# Designing a minibinder against an archaeal dUTPase

A tryptophan sits in a strand of the target, close to a histidine and a loop proline. The protein is a probable deoxyuridine 5'-triphosphate nucleotidohydrolase from Methanosarcina mazei, and a 68-residue minibinder meets this surface mainly through its second and fourth helices.

Target sequence: MALLSSNELRKLIKANPPLLENAVDTETQIQPNGLELTLKEIKTIEGAGAVDFDNSERKVPDAKPLEFGKDGWIHLPEGIYKVIFNEIVNIPMNLAAIAKPRSSLIRCGATLETAVWDAGYRGRSESMLVVYNPAGFKLKKNARIMQLLFYTLNTEVEEGYSGVYQNENTN

Starting binder: DDYELYSQYSRREVRNARSLFNFYMGERSGAAADRAFARAVAEFPRENPEGAGRLSPADFNNFLVARQ

Backbone model:
Amino acid sequence: MALLSSNELRKLIKANPPLLENAVDTETQIQPNGLELTLKEIKTIEGAGAVDFDNSERKVPDAKPLEFGKDGWIHLPEGIYKVIFNEIVNIPMNLAAIAKPRSSLIRCGATLETAVWDAGYRGRSESMLVVYNPAGFKLKKNARIMQLLFYTLNTEVEEGYSGVYQNENTN
Amino acid sequence: DDYELYSQYSRREVRNARSLFNFYMGERSGAAADRAFARAVAEFPRENPEGAGRLSPADFNNFLVARQ
């Protein structure tokens, strides 16, 4: 019952299904106690949303993509964005994950806010990027921006994640 | 000149658009740079009529990228 280190993560990446699919470079992305995710897409969030208890009235706003410049760079003015990662994550039934932004984002006045990755989740994940710096923030396609931390569950779940985001963005 | 830019857009919208313009077109100063930005802002709604009415970062970014 602990945070997984690089030794366990290397084994899980080679498993079936692998812990991550479509990594840019697994050797670089494996860290001593986590796995990094890389930037695929950036979108603005368009409009208001709503959240209730049973999700019968939940409304997730639309998002509009921003194109990278021809050199692969994008400038993001101060604001709130949605990001989509390159990697598809396959969470085993005996693990859950949380994430933190890479320190480079924090040092540039930006952050990533995430939910929890439940046991049994599969998807190309999304996160919220916030640029607090009034000077804005530059990102390159495939930049390493987030690190996932994987924790063993004391007891494996009987039923894994089955919400609406299962298999999101996987086509 | 600033007043004209604000007449149909907020100050924040114009500031963000200028930072995007400078990023793609290179930092320049003086009247020629100001005129180039003003032309881009004037052209934007003509080429983005269905999303017009706002100078959103996504729409303006994509307008500029298309012209690289």

All structures and binding effects here are computed estimates, with no experiment behind them. Each variant mutates the binder and is compared with the working design, the best so far.

## Glycine 51 to alanine

Problem: Binder Gly51 lies in a loop with no lasting target contact. Can alanine matter here?

Solution: Predicted affinity rises, and this becomes the working design. Ala51 makes no lasting contact either; it may help by restricting a flexible backbone.

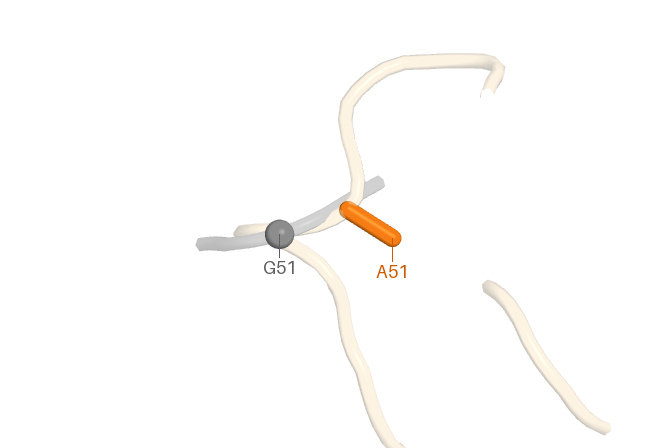
Glycine 51 to alanine, with no target residue near enough to draw; close-ups show old side chains gray, new ones orange and target residues blue. In every panel, a dashed line is a polar contact in that particular model; the discussion ignores those that don't recur across predictions.

## Phenylalanine 23 to leucine, arginine 54 to glutamine

Problem: In helix 2, Phe23 rests against the target's Trp73, Ile74, His75 and Lys138, while loop residue Arg54 grazes its Glu46. What do leucine and glutamine do?

Solution: The variant scores far below the working design and cannot be placed reliably. Leucine may cover this patch less well than a flat ring, though the mutations are not tested separately.

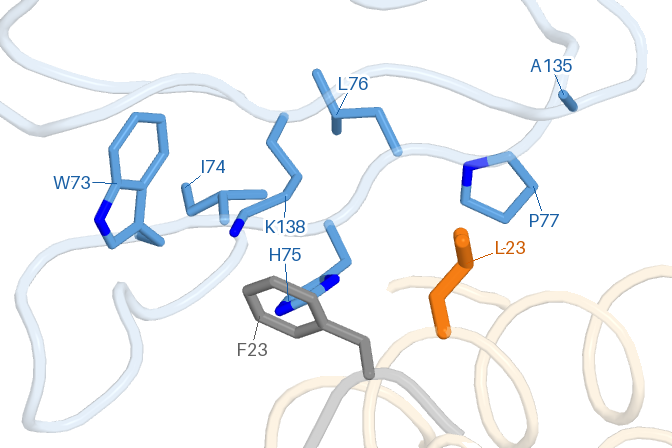
Phenylalanine 23 to leucine, beside target Trp73, Ile74, His75 and Lys138.

## Serine 19 to asparagine

Problem: Ser19, in helix 2, hydrogen-bonds to target His75. Can asparagine do the same job?

Solution: Predicted binding is much weaker. Asn19 touches His75 without the hydrogen bond, suggesting that serine's short reach suits the gap. A new salt bridge from binder Arg15 to target Glu78 does not compensate.

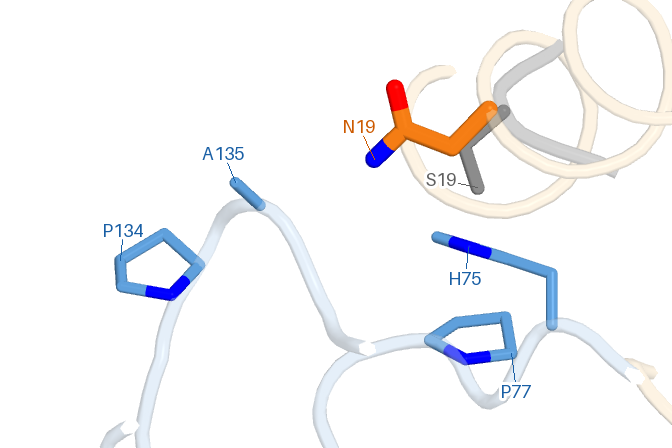
Serine 19 to asparagine, near target His75 and Pro77.

## Tyrosine 6 to leucine, leucine 20 to isoleucine

Problem: Tyr6, in helix 1, is off the interface; Leu20, in helix 2, meets target His75 and Pro77. How do leucine and isoleucine fare in their places?

Solution: Predicted affinity is about unchanged, so neither is kept. Leu6 stays off the interface, and Ile20 retains only Pro77, suggesting that this position's His75 contact is dispensable.

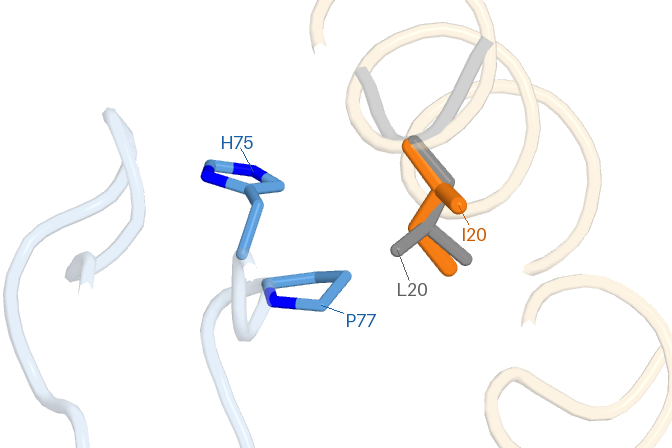
Leucine 20 to isoleucine, beside target His75 and Pro77.

## Alanine 52 to glutamate

Problem: Loop residue Ala52 has no regular target partner. Does a negative charge make a difference?

Solution: The variant scores level with the working design and is set aside. Glu52 finds no partner, and the bridge from binder Arg15 to target Glu78 reappears without evident benefit.

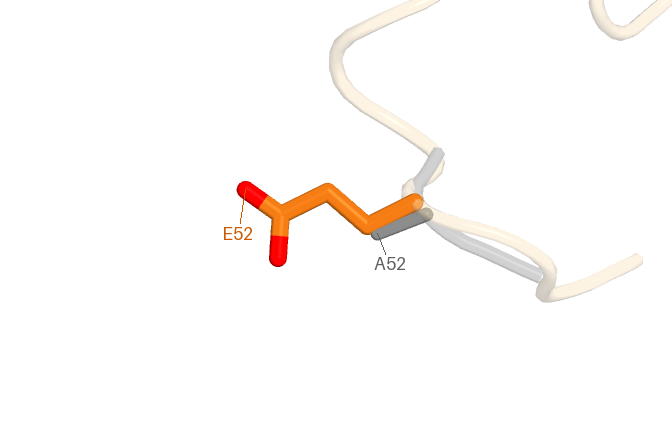
Alanine 52 to glutamate, with no target residue close enough to show.

## Alanine 32 to aspartate, glutamine 68 to arginine

Problem: Ala32, in helix 3, lies outside the interface. Terminal Gln68 touches target Lys70 and hydrogen-bonds to its backbone. What follows from charging both side chains?

Solution: Predicted affinity falls. Arg68 only brushes Lys70, and binder Val65 loses target Glu67. The missing hydrogen bond and neighboring positive charges may be responsible, although Asp32 could contribute without touching the target.

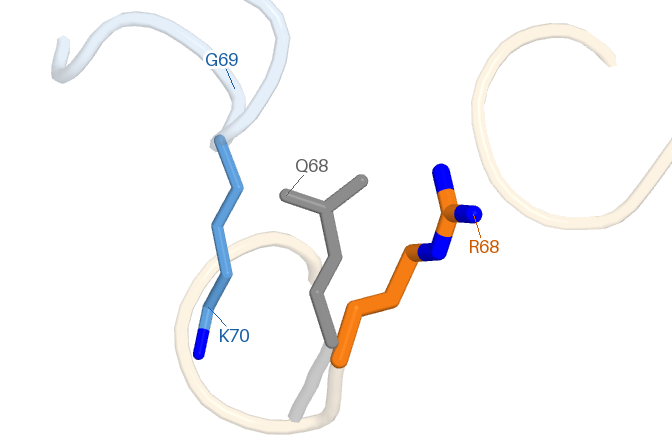
Glutamine 68 to arginine, near target Gly69 and Lys70.

## Asparagine 62 to tyrosine

Problem: From helix 4, Asn62 hydrogen-bonds to the backbone of target Pro65 and Glu67. How does tyrosine compare?

Solution: Predicted binding is far weaker, with no dependable bound arrangement. A compact amide can donate and accept hydrogen bonds along an exposed backbone, which a bulky ring probably cannot match here.

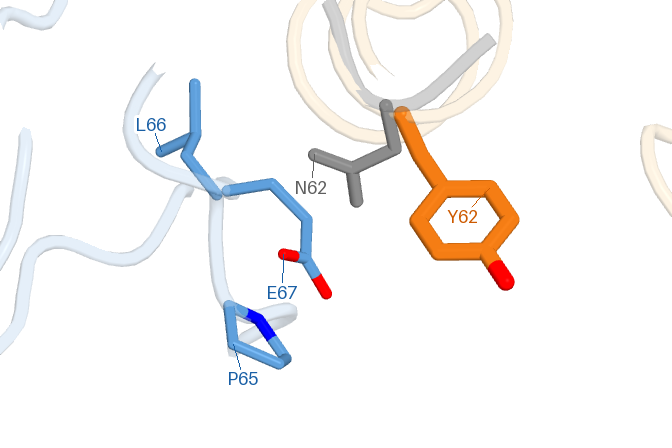
Asparagine 62 to tyrosine, beside target Pro65, Leu66 and Glu67.

## Leucine 5 to arginine, glutamine 8 to proline

Problem: Neither Leu5 nor Gln8, both in helix 1, engages the target. What happens with a charge and a proline there?

Solution: Predicted affinity holds about steady, and the working design stands. Both new residues remain outside the interface, which may explain why even helix-disrupting proline is tolerated.

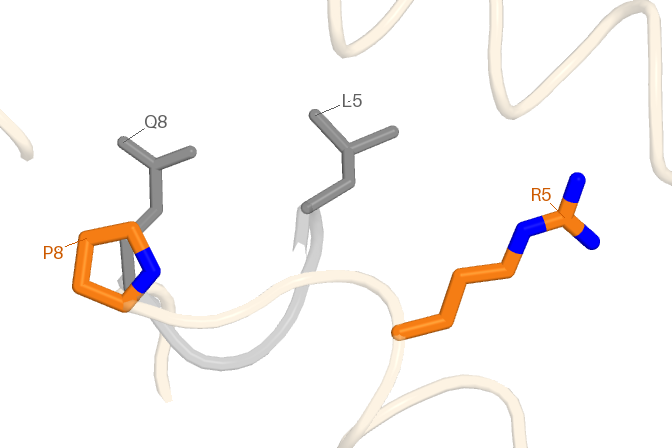
Leucine 5 to arginine and glutamine 8 to proline, with the old binder overlaid on the new pose and no target residue near enough to draw.

## Phenylalanine 23 to leucine, alanine 58 to leucine

Problem: Phe23 covers the target's Trp73 patch, and Ala58, in helix 4, nestles against target Thr44, Lys64 and Leu66. What does leucine at both positions do?

Solution: This variant scores far below the working design, its placement uncertain. Both variants lacking Phe23 fare badly, implicating the ring, but crowding by Leu58 could also contribute.

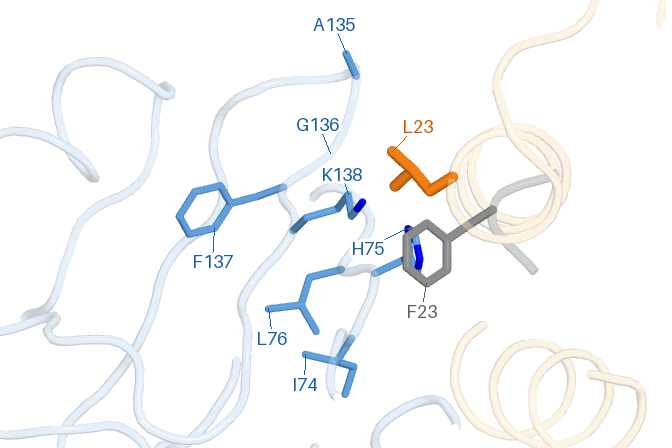
Phenylalanine 23 to leucine, near target Ile74, His75 and Lys138.

## Aspartate 59 to asparagine, valine 65 to serine

Problem: In helix 4, Asp59 forms a salt bridge with target Lys64, and Val65 lies against target Glu67, Phe68 and Gly69. What if they become asparagine and serine?

Solution: Predicted affinity falls sharply. Asn59 hydrogen-bonds to Lys64 without pairing charges, Ser65 merely skims its loop, and binder Gln68 lets go of target Lys70. Binder Arg15 and Tyr24 gain target Glu78 and Gly69, respectively, but lost charge and nonpolar surface may together outweigh that.

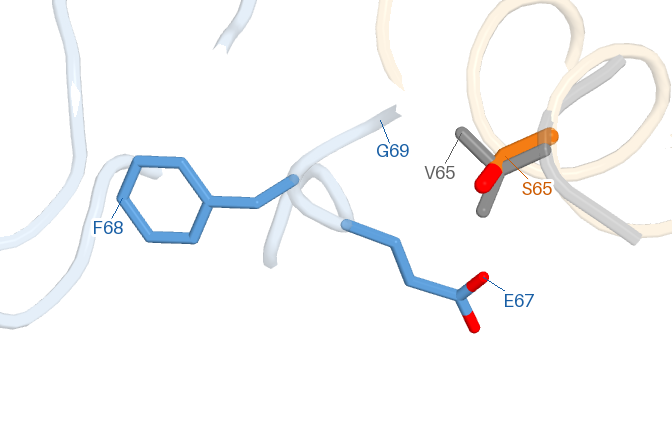
Valine 65 to serine, beside target Glu67, Phe68 and Gly69.

## Aspartate 59 to tyrosine

Problem: Asp59 both touches target Lys64 and pairs with its charge. What does tyrosine alone change?

Solution: Predicted binding is weaker. Tyr59 still leans on Lys64, but the salt bridge is gone. As with asparagine, the missing negative charge is a likely cost.

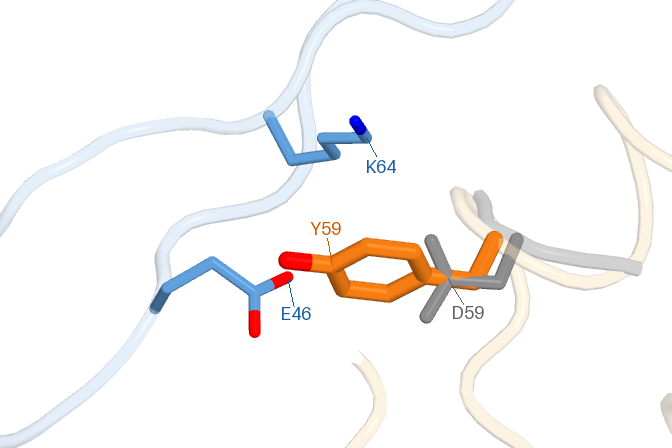
Aspartate 59 to tyrosine, near target Glu46 and Lys64.

## Glutamate 4 to aspartate, asparagine 22 to aspartate

Problem: Glu4 in helix 1 and Asn22 in helix 2 lack lasting target contacts. Do aspartates alter anything?

Solution: The variant scores about the same and is not retained. Neither aspartate engages the target, consistent with the unchanged prediction.

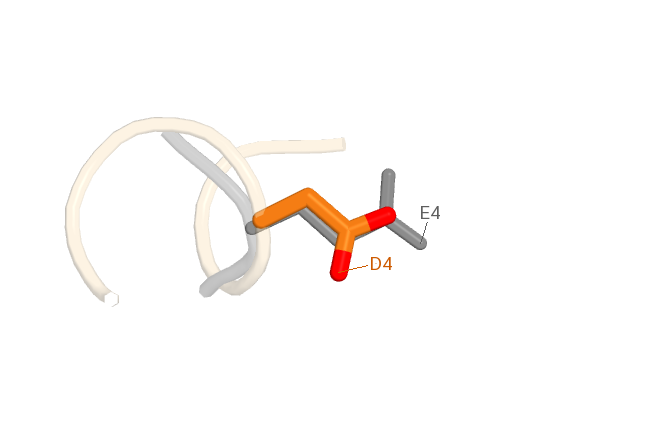
Glutamate 4 to aspartate, with no target residue within drawing range.

## Leucine 20 to isoleucine, proline 45 to alanine

Problem: Leu20 touches target His75 and Pro77, whereas Pro45, in helix 3, is off the interface. How does isoleucine fare alongside this alanine?

Solution: Predicted affinity rises, and both mutations join the working design. Ile20 again keeps only Pro77, and Ala45 gains no partner, so contacts do not explain the improvement. Alanine may steady helix 3, but its effect is not isolated.

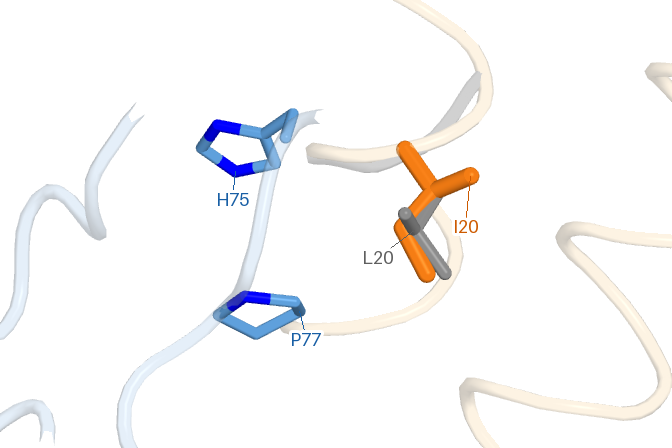
Leucine 20 to isoleucine, with target His75 and Pro77.

## Asparagine 16 to tyrosine, proline 57 to valine

Problem: Asn16, in helix 2, touches target Pro77; Pro57, in helix 4, just reaches target Leu66. What do tyrosine and valine bring?

Solution: The variant scores above the working design and replaces it. Tyr16 spans target Pro77 and Glu78, and Val57 also meets Pro77. Binder Val65 gains target Gly69, while binder Ala58 loses target Thr44 and binder Asp59 keeps only its salt bridge. Surrounding the proline's nonpolar ring plausibly helps, though neither mutation can claim sole credit.

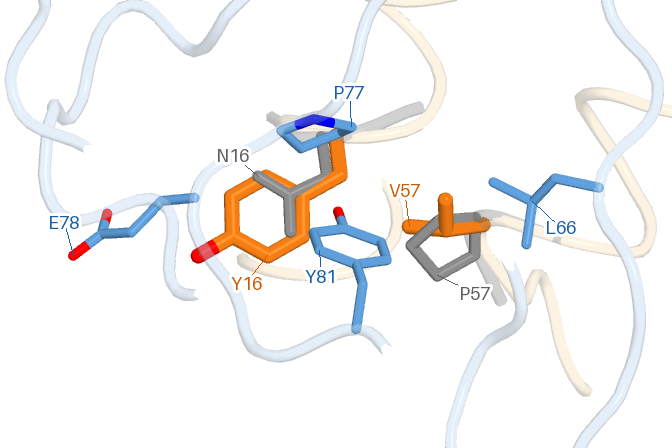
Asparagine 16 to tyrosine and proline 57 to valine, near target Leu66, Pro77, Glu78 and Tyr81.

## Asparagine 61 to phenylalanine, glutamine 68 to arginine

Problem: In helix 4, Asn61 hydrogen-bonds to target Glu67's backbone and touches target Ile74. Gln68 meets target Gly69 and bonds to the backbone of target Lys70. What do phenylalanine and arginine do?

Solution: Predicted binding is much weaker, and the binder settles differently. Phe61 contacts target Leu66 and Ile74, while Arg68 disengages. Binder Phe23 gains target Leu76, Pro77 and Gly136, but binder Tyr16 loses its contacts and Ser19 its hydrogen bond. The two amides may have held the binder in register.

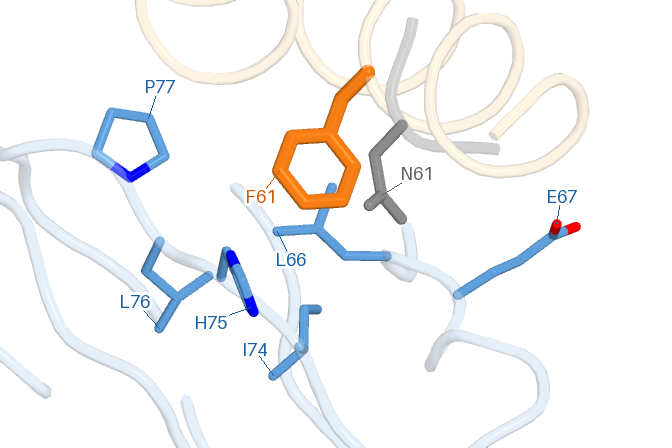
Asparagine 61 to phenylalanine, near target Leu66, Glu67 and Ile74.

## Tyrosine 16 to isoleucine, valine 57 to glutamine

Problem: Tyr16 and Val57 both touch target Pro77, with Tyr16 extending to target Glu78. How do isoleucine and glutamine compare?

Solution: Predicted affinity falls, so both are dropped. Ile16 keeps only Pro77, and Gln57 leaves it to hydrogen-bond with target Tyr81. Binder Ser19, Ala58 and Asn61 also loosen against target His75, Leu66 and Ile74, respectively. The new bond apparently cannot repay the lost packing.

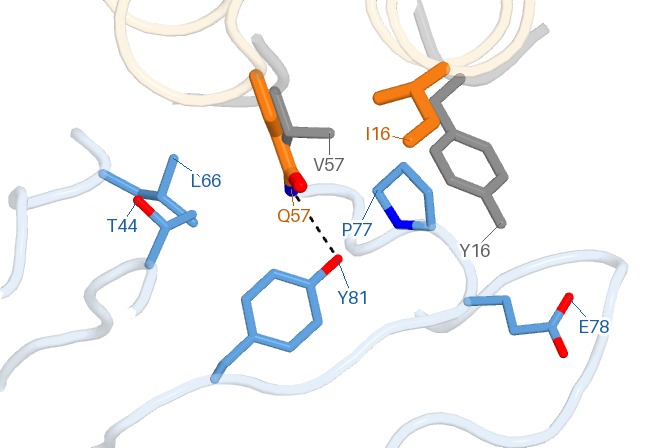
Valine 57 to glutamine and tyrosine 16 to isoleucine, near target Pro77, Glu78 and Tyr81.

## The resulting design

The best design carries Tyr16, Ile20, Ala45, Ala51 and Val57. It scores far above the start, with a confidently predicted interface.

Final binder: DDYELYSQYSRREVRYARSIFNFYMGERSGAAADRAFARAVAEFARENPEAAGRLSVADFNNFLVARQ

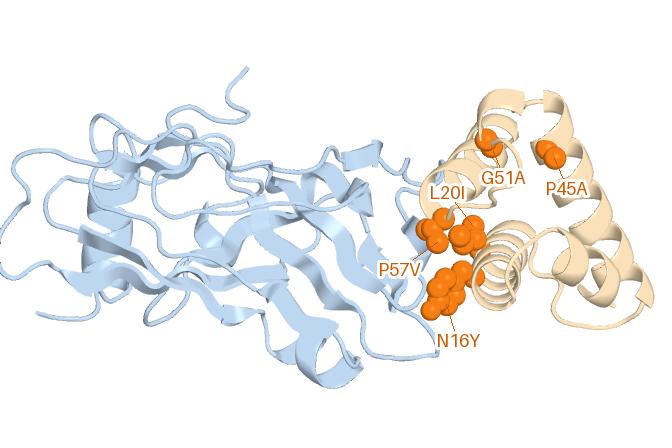
The final complex, with the target pale blue, the binder pale orange and side chains differing from the start as orange spheres.

## What this target wants

On helix 2, the predictions favor an aromatic ring at binder position 23 against the target's Trp73 patch, and a small hydroxyl at 19 for target His75. Around target Pro77, they favor largely nonpolar surfaces, supplied by binder Tyr16, Ile20 and Val57.

From helix 4 to the terminus, they favor a negative charge at binder position 59 for target Lys64, and amides at 61, 62 and 68 for the target's exposed loop backbone. Small Ala58 and nonpolar Val65 also appear suitable, though they, like positions 23, 61 and 68, are only tested in paired mutations.

The predictions argue against trading backbone hydrogen bonds for bulky rings, lengthening binder Ser19 to asparagine, neutralizing binder Asp59 or placing arginine beside target Lys70. Away from the interface, the changes tried mostly matter little, but alanine in place of a loop glycine, and possibly a helical proline, is favored.